Nanobody design against a bacterial DUF4911 protein

The target is a small bacterial protein containing a DUF4911 domain, and the sequence used may be just one domain of it. The site spans the face of a helix, the loop after it and the neighbouring strands, mixing hydrophobic side chains with polar and charged ones.

Target sequence: MRYEIRLEGHLGDDWADWFGGLVLVQEGEGTTRLICSVADQAALFGILKKVRDLGMPLLSLVRVHDR

Starting nanobody: QVQLQESGGGLVQAGGSLRLSCAASGNISNIVLVGWYRQAPGKERELVASIIRSGGPDYADSVKGRFTISRDNAKNTVYLQMNSLKPEDTAVYYCAAPLLRYDSSSGLYYLGPEYWGQGTQVTVSS

The predicted pose of the binder on its target:
């Protein structure tokens, strides 16, 4: 399962390990995109709890379907 | 300001159907993901189905093809349609969601704490 999470603000590359090794993409205009490949839905909830703990605004959460 | 309330549980014969409801107090933009969990006696709570605001549903393998999760945006309600019920589906069913919290001072949304409903009992007799 693949998900994209966009956050308001900047996260440095070191934060990828804190999330368990997901991909961080710095976007222009001060946003950060998390690219998550999770084995199950519990893992997605775990990532969301970490986003909550950061206190950064959540701009979007979308599922990315394989083509 | 957002609360989750489950309803629709009960006693049903094997092969029967039930529809569970998870009603949120508040608007639809406060809910980014809703999960249905169940806990059978002596077992750990397991995720059964989930739905995200901007994506499709996802299901545990044990319920695929029998259960359908759906959302009614007008009523701020998430449904779990349970068909072809088996005695193994007997459990307390919970809905849970991480909720968006609007902060008027910043004008931005944040993820709030995860909220759980009180649970609804589903009993499937053979």
């Amino acid at each position: 399962m693949r998900y994209e999470i966009r956050l308001e603000g900047h996260l440095g590359d070191d934060w990828a390990d804190w999330f368990g090794g997901l991909v961080l993409v710095q976007e222009g205009e001060g946003t950060t995109r998390l690219i998550c490949s999770v084995a199950d839905q519990a893992a997605l909830f775990g990532i969301l709890k970490k986003v909550r703990d950061l206190g950064m605004p959540l701009l979007s959460l979308v599922r990315v379907h394989d083509r | 300001q957002v609360q989750l309330q489950e309803s629709g549980g009960g006693l049903v014969q094997a092969g029967g159907s039930l529809r569970l409801s998870c009603a949120a107090s508040g608007n639809i933009s406060n809910i980014v993901l809703v999960g249905w969990y169940r806990q059978a006696p002596g077992k750990e709570r397991e995720l059964v189905a989930s739905i995200i605001r901007s994506g499709g549903p996802d299901y545990a393998d044990s319920v695929k093809g029998r259960f359908t999760i759906s959302r009614d945006n007008a009523k701020n309600t998430v449904y779990l349609q349970m068909n072809s019920l088996k005695p193994e589906d007997t459990a307390v069913y919970y809905c849970a969601a991480p909720l968006l919290r609007y902060d008027s001072s910043s004008g931005l949304y944040y993820l709030g704490p995860e909220y759980w409903g009180q649970g609804t009992q589903v009993t499937v007799s053979s």

Residues are numbered sequentially along each chain, not by an antibody scheme. All structures and effects on binding here come from computation, not experiment. Each step makes one or more replacements in the parent, the best design so far, and is compared with it.

Step 1. Y110->D replaces a CDR3 tyrosine that lies against the target's loop at G55, M56 and P57. Predicted affinity decreases, and the model cannot place the variant reliably. A short, charged aspartate is probably a poor substitute for a broad ring on this largely nonpolar loop.

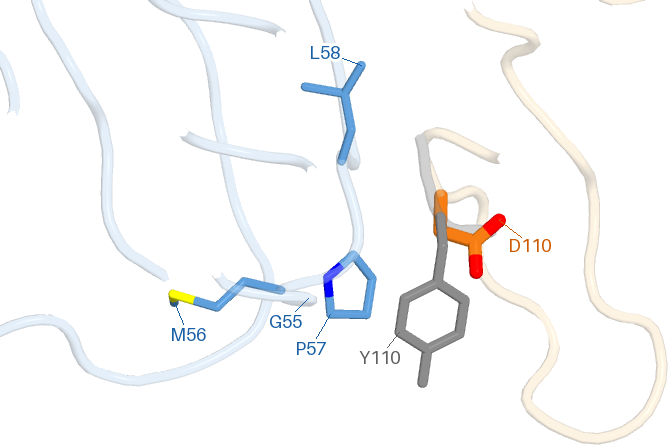
Y110->D beside target G55, M56, P57 and L58, with the old side chain gray, the new one orange and the target's residues blue. The close-ups each come from a single predicted structure, whose polar contacts are dashed; only those that persist from model to model count as bonds in the text.

Step 2. In I52->T + E114->P, the CDR2 isoleucine rests on target V62 and R63, while the CDR3 glutamate only grazes target F45 and R52. The pair lowers predicted affinity and leaves the binding position uncertain. Threonine offers less nonpolar surface and proline restricts the backbone, so either could be responsible.

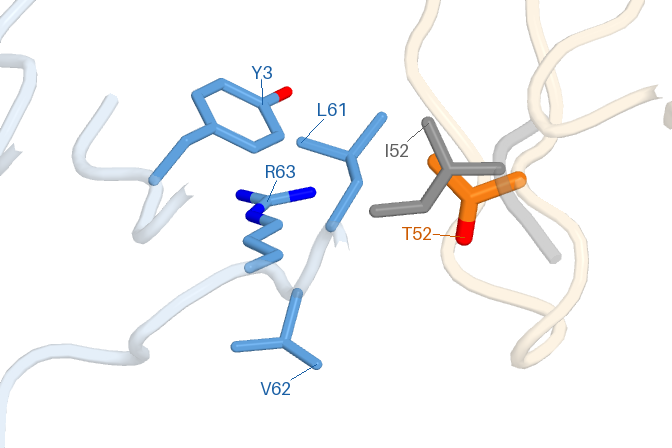
I52->T overlaid on the parent's pose, with target Y3, L61, V62 and R63.

Step 3. L111->V shortens a CDR3 side chain nestled among target L48, V51, R52 and L58. Predicted affinity increases, and this variant becomes the parent. Valine gives up target L48 but keeps the rest. Binder L33 now reaches target L44 and L48, and binder L47 reaches target A42, although binder L100 loses its packing on target L58. The gain may come from the nanobody settling differently against the helix.

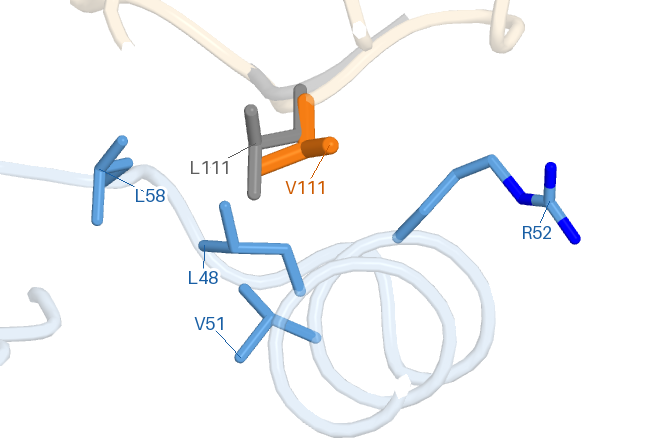
L111->V among target L48, V51, R52 and L58.

Step 4. S50->R + I52->L + P57->S alters CDR2. In the parent, S50 hydrogen-bonds to target Q41, I52 contacts target Y3, L61, V62 and R63, and the backbone of P57 hydrogen-bonds to target R63. There is a large decrease in predicted affinity, with no dependable model of the complex. Arginine may crowd target Q41, but the reshaped side chain at 52 or the loss of a rigid proline could also contribute.

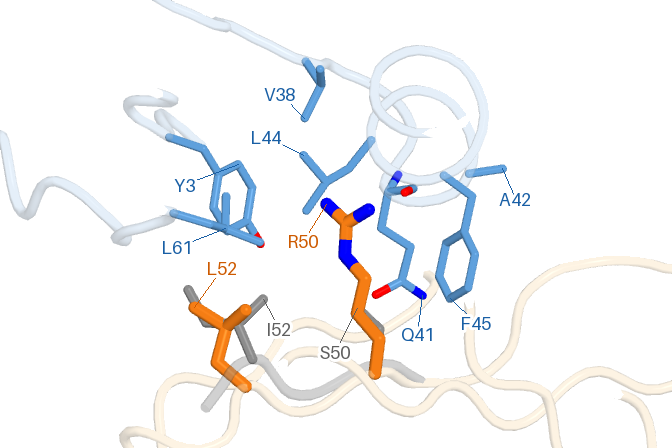
I52->L + S50->R overlaid on the parent's pose, with target Y3, Q41, L44, F45 and L61.

Step 5. P98->Y + L108->R changes a CDR3 proline touching target F45 and a leucine touching target E8 and P57. Predicted affinity increases, so both replacements are carried forward. The tyrosine spreads across target F45, L48 and K49, while the arginine keeps the leucine's contacts and forms a salt bridge with target E8. Binder V32 also reaches target L48. Broader coverage of the helix and a complementary charge are both plausible benefits, and this step cannot separate them.

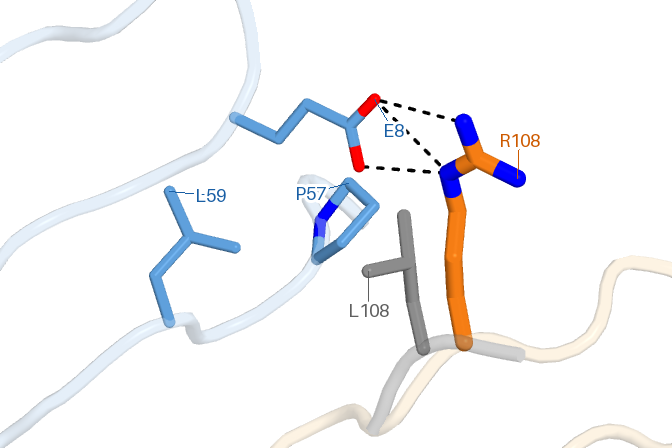
L108->R near target E8, P57 and L59.

Step 6. I52->S + R101->Y replaces the isoleucine on the target's strands and a CDR3 arginine with no consistent target contact. Predicted affinity decreases sharply. The nanobody adopts another pose, in which the serine touches and hydrogen-bonds to target D53 and the tyrosine has no lasting partner. Losing the isoleucine's packing may have released the original pose, though an indirect effect from position 101 is possible.

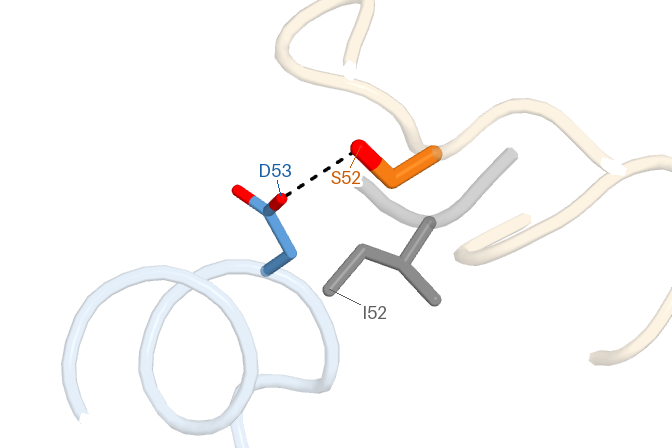
I52->S near target D53, with the parent laid onto the variant's pose.

Step 7. V32->I + I52->S + V111->L involves the CDR1 valine on target L48 and L58, the same CDR2 isoleucine, and the CDR3 valine on target V51, R52 and L58. The result is a steep decrease in predicted affinity and no clear binding position. Serine at 52 is the chief suspect, since it is shared with step 6 and the other replacements are conservative.

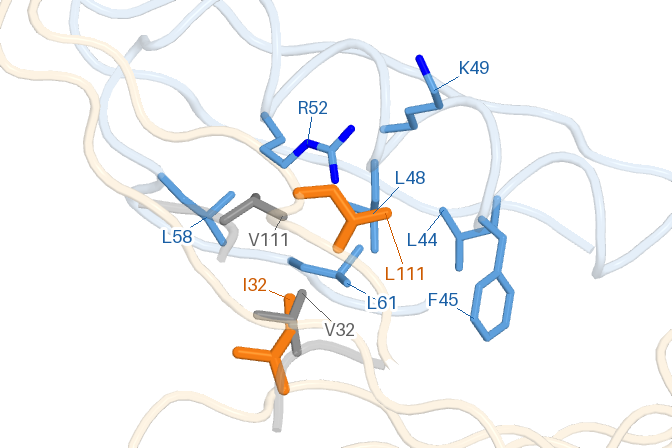
V111->L + V32->I overlaid on the parent's pose, with target F45, L48, R52, L58 and L61.

Step 8. In Y59->K + A97->D + Y98->D, binder Y59 makes a hydrogen bond from its backbone to target Q41, A97 has no regular contact, and Y98 covers target F45, L48 and K49. Predicted affinity decreases greatly, and the model cannot settle on a pose. Trading the ring at 98 for a charge beside hydrophobic residues is a likely cost, but the other new charges could matter too.

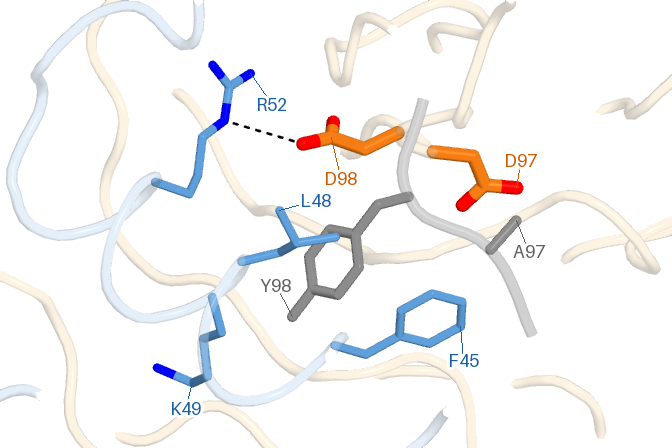
Y98->D + A97->D near target F45, L48, K49 and R52.

Step 9. G56->S adds a side chain to a CDR2 glycine that just brushes target R63. This brings a large decrease in predicted affinity. The serine ends up grazing target K49, on the helix, which points to a shifted pose. The old contact is too slight to explain this; the loop may need glycine's backbone freedom.

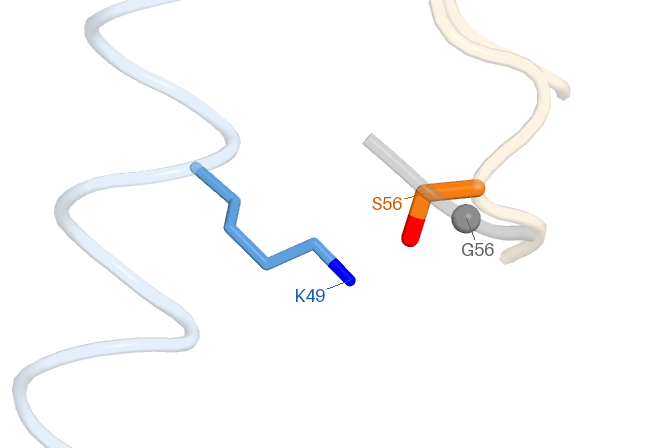
G56->S near target K49, with the parent laid onto the variant's pose.

Step 10. V32->I + S54->D enlarges the valine on target L48 and L58 and replaces a CDR2 serine that hydrogen-bonds to the backbone of target L61. Predicted affinity is about unchanged, and the parent stays. Isoleucine keeps the valine's contacts, aspartate finds no steady partner, and the backbone of binder S50 gains a hydrogen bond to target Q41. The bond from S54 seems dispensable, unless the other changes offset its loss.

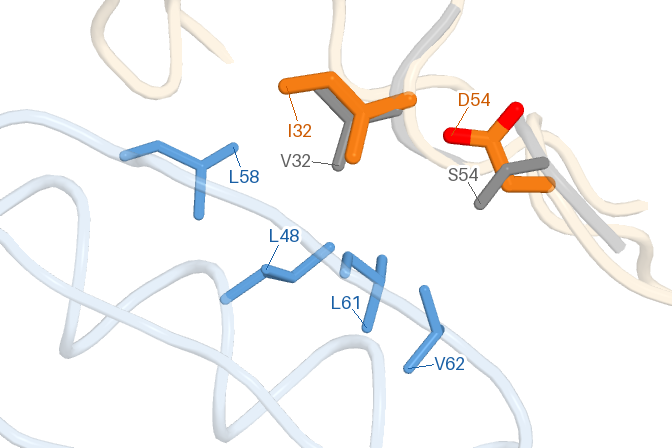
V32->I + S54->D with target L48, L58, L61 and V62.

Step 11. I52->Y + Y59->Q + L100->K replaces the isoleucine on the target's strands, the tyrosine whose backbone bonds to target Q41, and a CDR3 leucine in faint contact with target L58. Predicted affinity decreases substantially, and no convincing complex emerges. Tyrosine may be too bulky at 52, or lysine may sit poorly beside a target leucine; neither is tested alone.

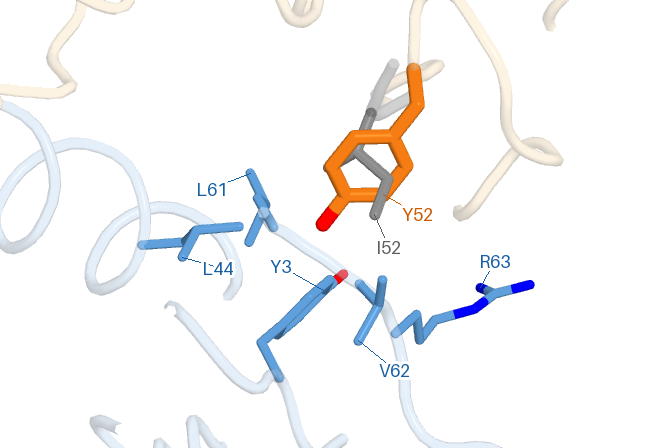
I52->Y overlaid on the parent's pose, with target Y3, L61, V62 and R63.

Step 12. V32->L lengthens the CDR1 side chain on target L48 and L58. Predicted affinity holds about level, so valine is retained. Leucine keeps both partners and also reaches target L61. Together with step 10, this suggests that the position accepts several aliphatic shapes, and that an added contact need not be a gain.

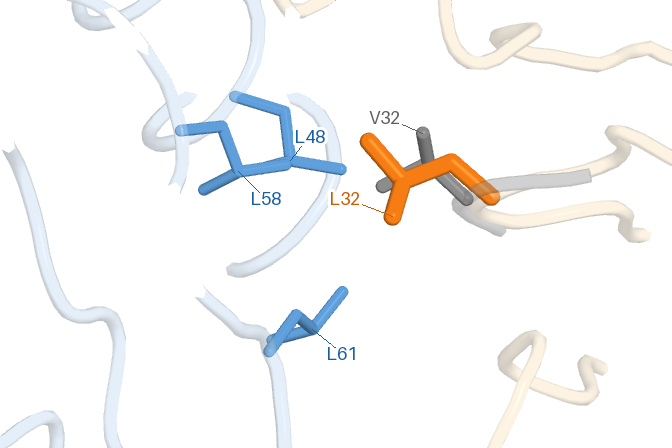
V32->L among target L48, L58 and L61.

Step 13. Y98->R acts alone on the ring covering target F45, L48 and K49. A large decrease in predicted affinity follows, and the variant has no trustworthy pose. Arginine probably matches this nonpolar surface poorly, and it would bring a positive charge near target K49 and R52.

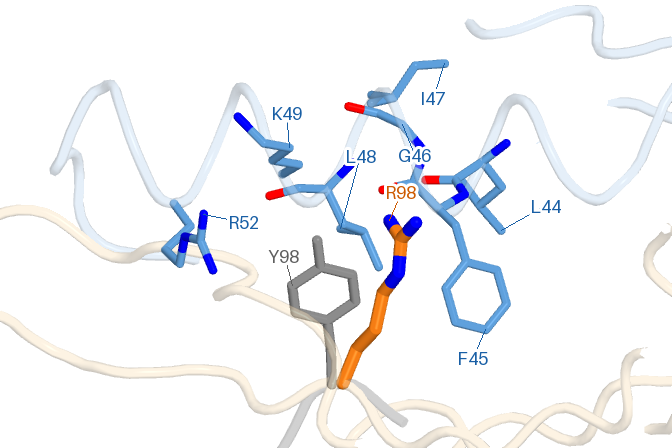
Y98->R overlaid on the parent's pose, with target F45, L48, K49 and R52.

Step 14. Y98->N puts a small, neutral amide in place of that same ring. Predicted affinity decreases markedly. Asparagine touches only target L48, losing F45 and K49. Charge therefore seems not to be the whole problem at 98, and nonpolar coverage of the helix probably matters in its own right.

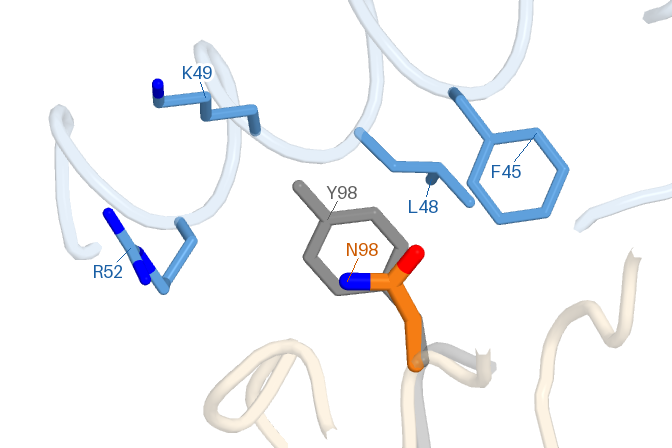
Y98->N beside target F45, L48, K49 and R52.

Step 15. G112->E replaces a CDR3 glycine that skims target R52. Predicted affinity decreases. The glutamate also only skims the arginine, forming no salt bridge. Binder V111 loses target V51, while binder V32, L100 and P113 gain contacts with target L61, L58 and R52, respectively. The contacts give no clear explanation, though losing glycine may strain the loop.

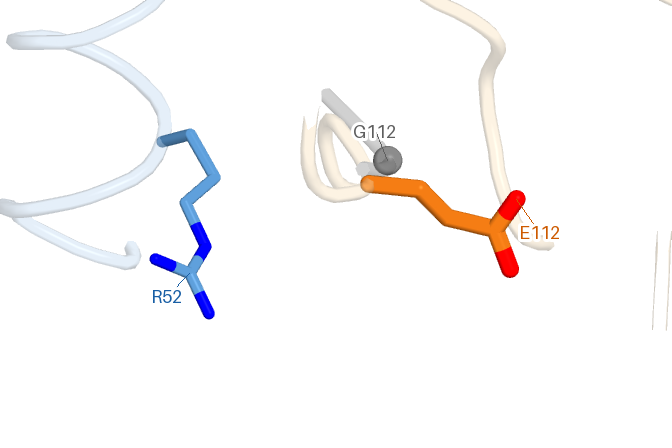
G112->E near target R52.

Step 16. Y109->H + G112->D + E114->W changes the CDR3 tyrosine whose backbone pairs with that of target L58, the glycine near target R52, and the glutamate grazing target F45 and R52. Predicted affinity decreases heavily, with the binding position unresolved. Histidine could in principle keep the backbone bond, so a disturbed loop shape or the bulk of tryptophan may be the cause.

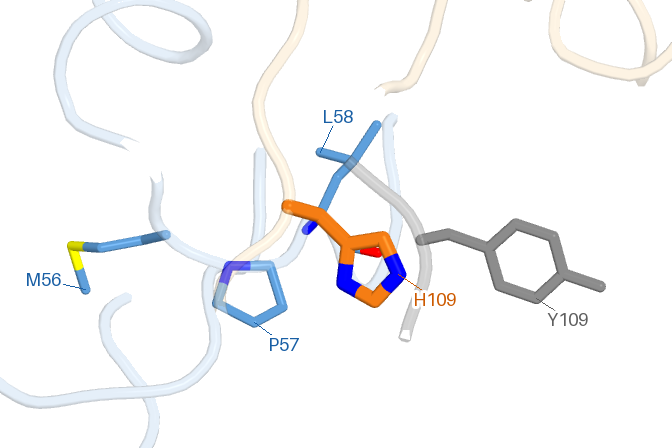
Y109->H overlaid on the parent's pose, with target M56, P57 and L58.

Step 17. In R53->S + V111->L + E114->L, the CDR2 arginine has no stable contact, the valine touches target V51, R52 and L58, and the glutamate lies at the fringe of target F45 and R52. Predicted affinity increases, and the variant becomes the parent. Binder S53 lightly touches target L61, L111 takes up target L48 in place of L58, and L114 settles on target F45. Binder V32 shifts from target L48 to L61. Around target Q41, binder S50 adds packing, D58 bonds to its backbone and L47 loses contact. A nonpolar partner for target F45 is a plausible benefit, but no replacement is isolated. Since step 3 favored valine at 111, the better choice there may depend on its surroundings.

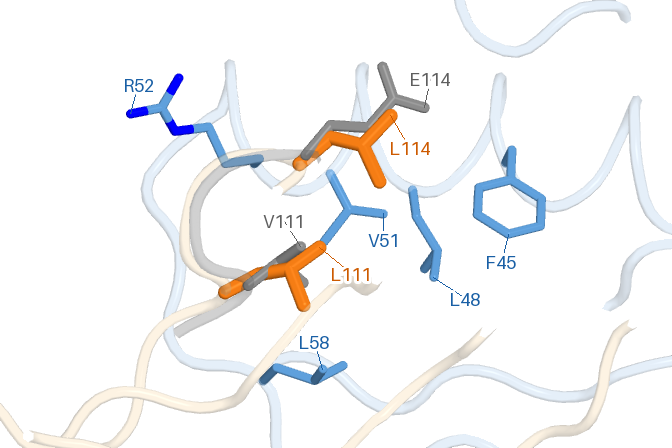
V111->L + E114->L with target F45, L48, V51, R52 and L58.

Step 18. L33->D + D58->Y + Y98->L replaces the CDR1 leucine on target L44, F45 and L48, the CDR2 aspartate touching target M1 and bonding to Q41, and the tyrosine on the helix. Predicted affinity decreases strongly, and the nanobody cannot be placed with confidence. Burying a charge at 33 is probably costly, although losing the hydrogen bond at 58 or the ring at 98 may also count.

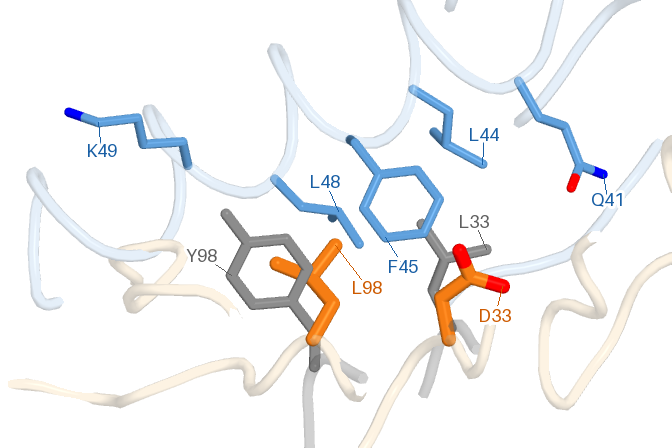
Y98->L + L33->D overlaid on the parent's pose, with target Q41, L44, F45, L48 and K49.

The best design comes from step 17 and differs from the start by R53->S + P98->Y + L108->R + E114->L, with position 111 back at leucine. Its predicted affinity is far higher than the start's, and its modelled interface is moderately confident.

Final nanobody: QVQLQESGGGLVQAGGSLRLSCAASGNISNIVLVGWYRQAPGKERELVASIISSGGPDYADSVKGRFTISRDNAKNTVYLQMNSLKPEDTAVYYCAAYLLRYDSSSGRYYLGPLYWGQGTQVTVSS

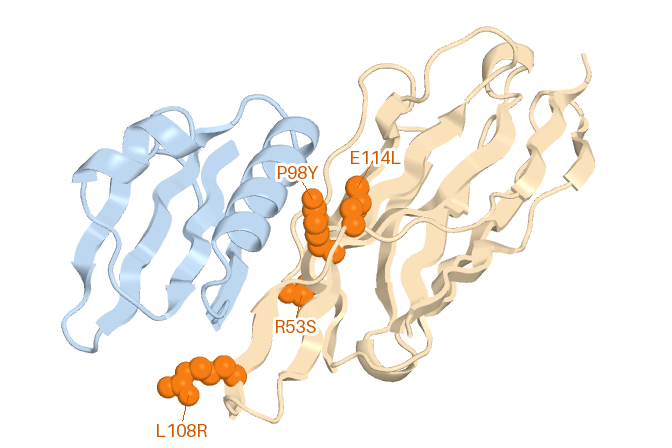
The whole final complex, with the target pale blue, the binder pale orange and side chains that differ from the start as orange spheres.

The predictions favor a binder that covers the target's hydrophobic helix face, especially F45 and L48. Tyrosine at binder 98 has the firmest support, joined by leucines at 33 and 114 and by framework Y37 and L47. Binder 32 and 111 take aliphatic side chains, with some latitude in size. Along the target's loop, the favored design keeps a ring at binder 110, pairs the backbone of 109 with target L58, and sets arginine at 108 against target E8. On the other side, binder I52 rests on the strands, while S50, D58 and the backbone of G56 hydrogen-bond to target Q41.

The predictions disfavor arginine or asparagine at binder 98, aspartate at 110, and the side chains tried in place of the glycines at 56 and 112. Isoleucine at 52 is also worth keeping: every variant that replaces it has lower predicted affinity, though each carries other replacements too.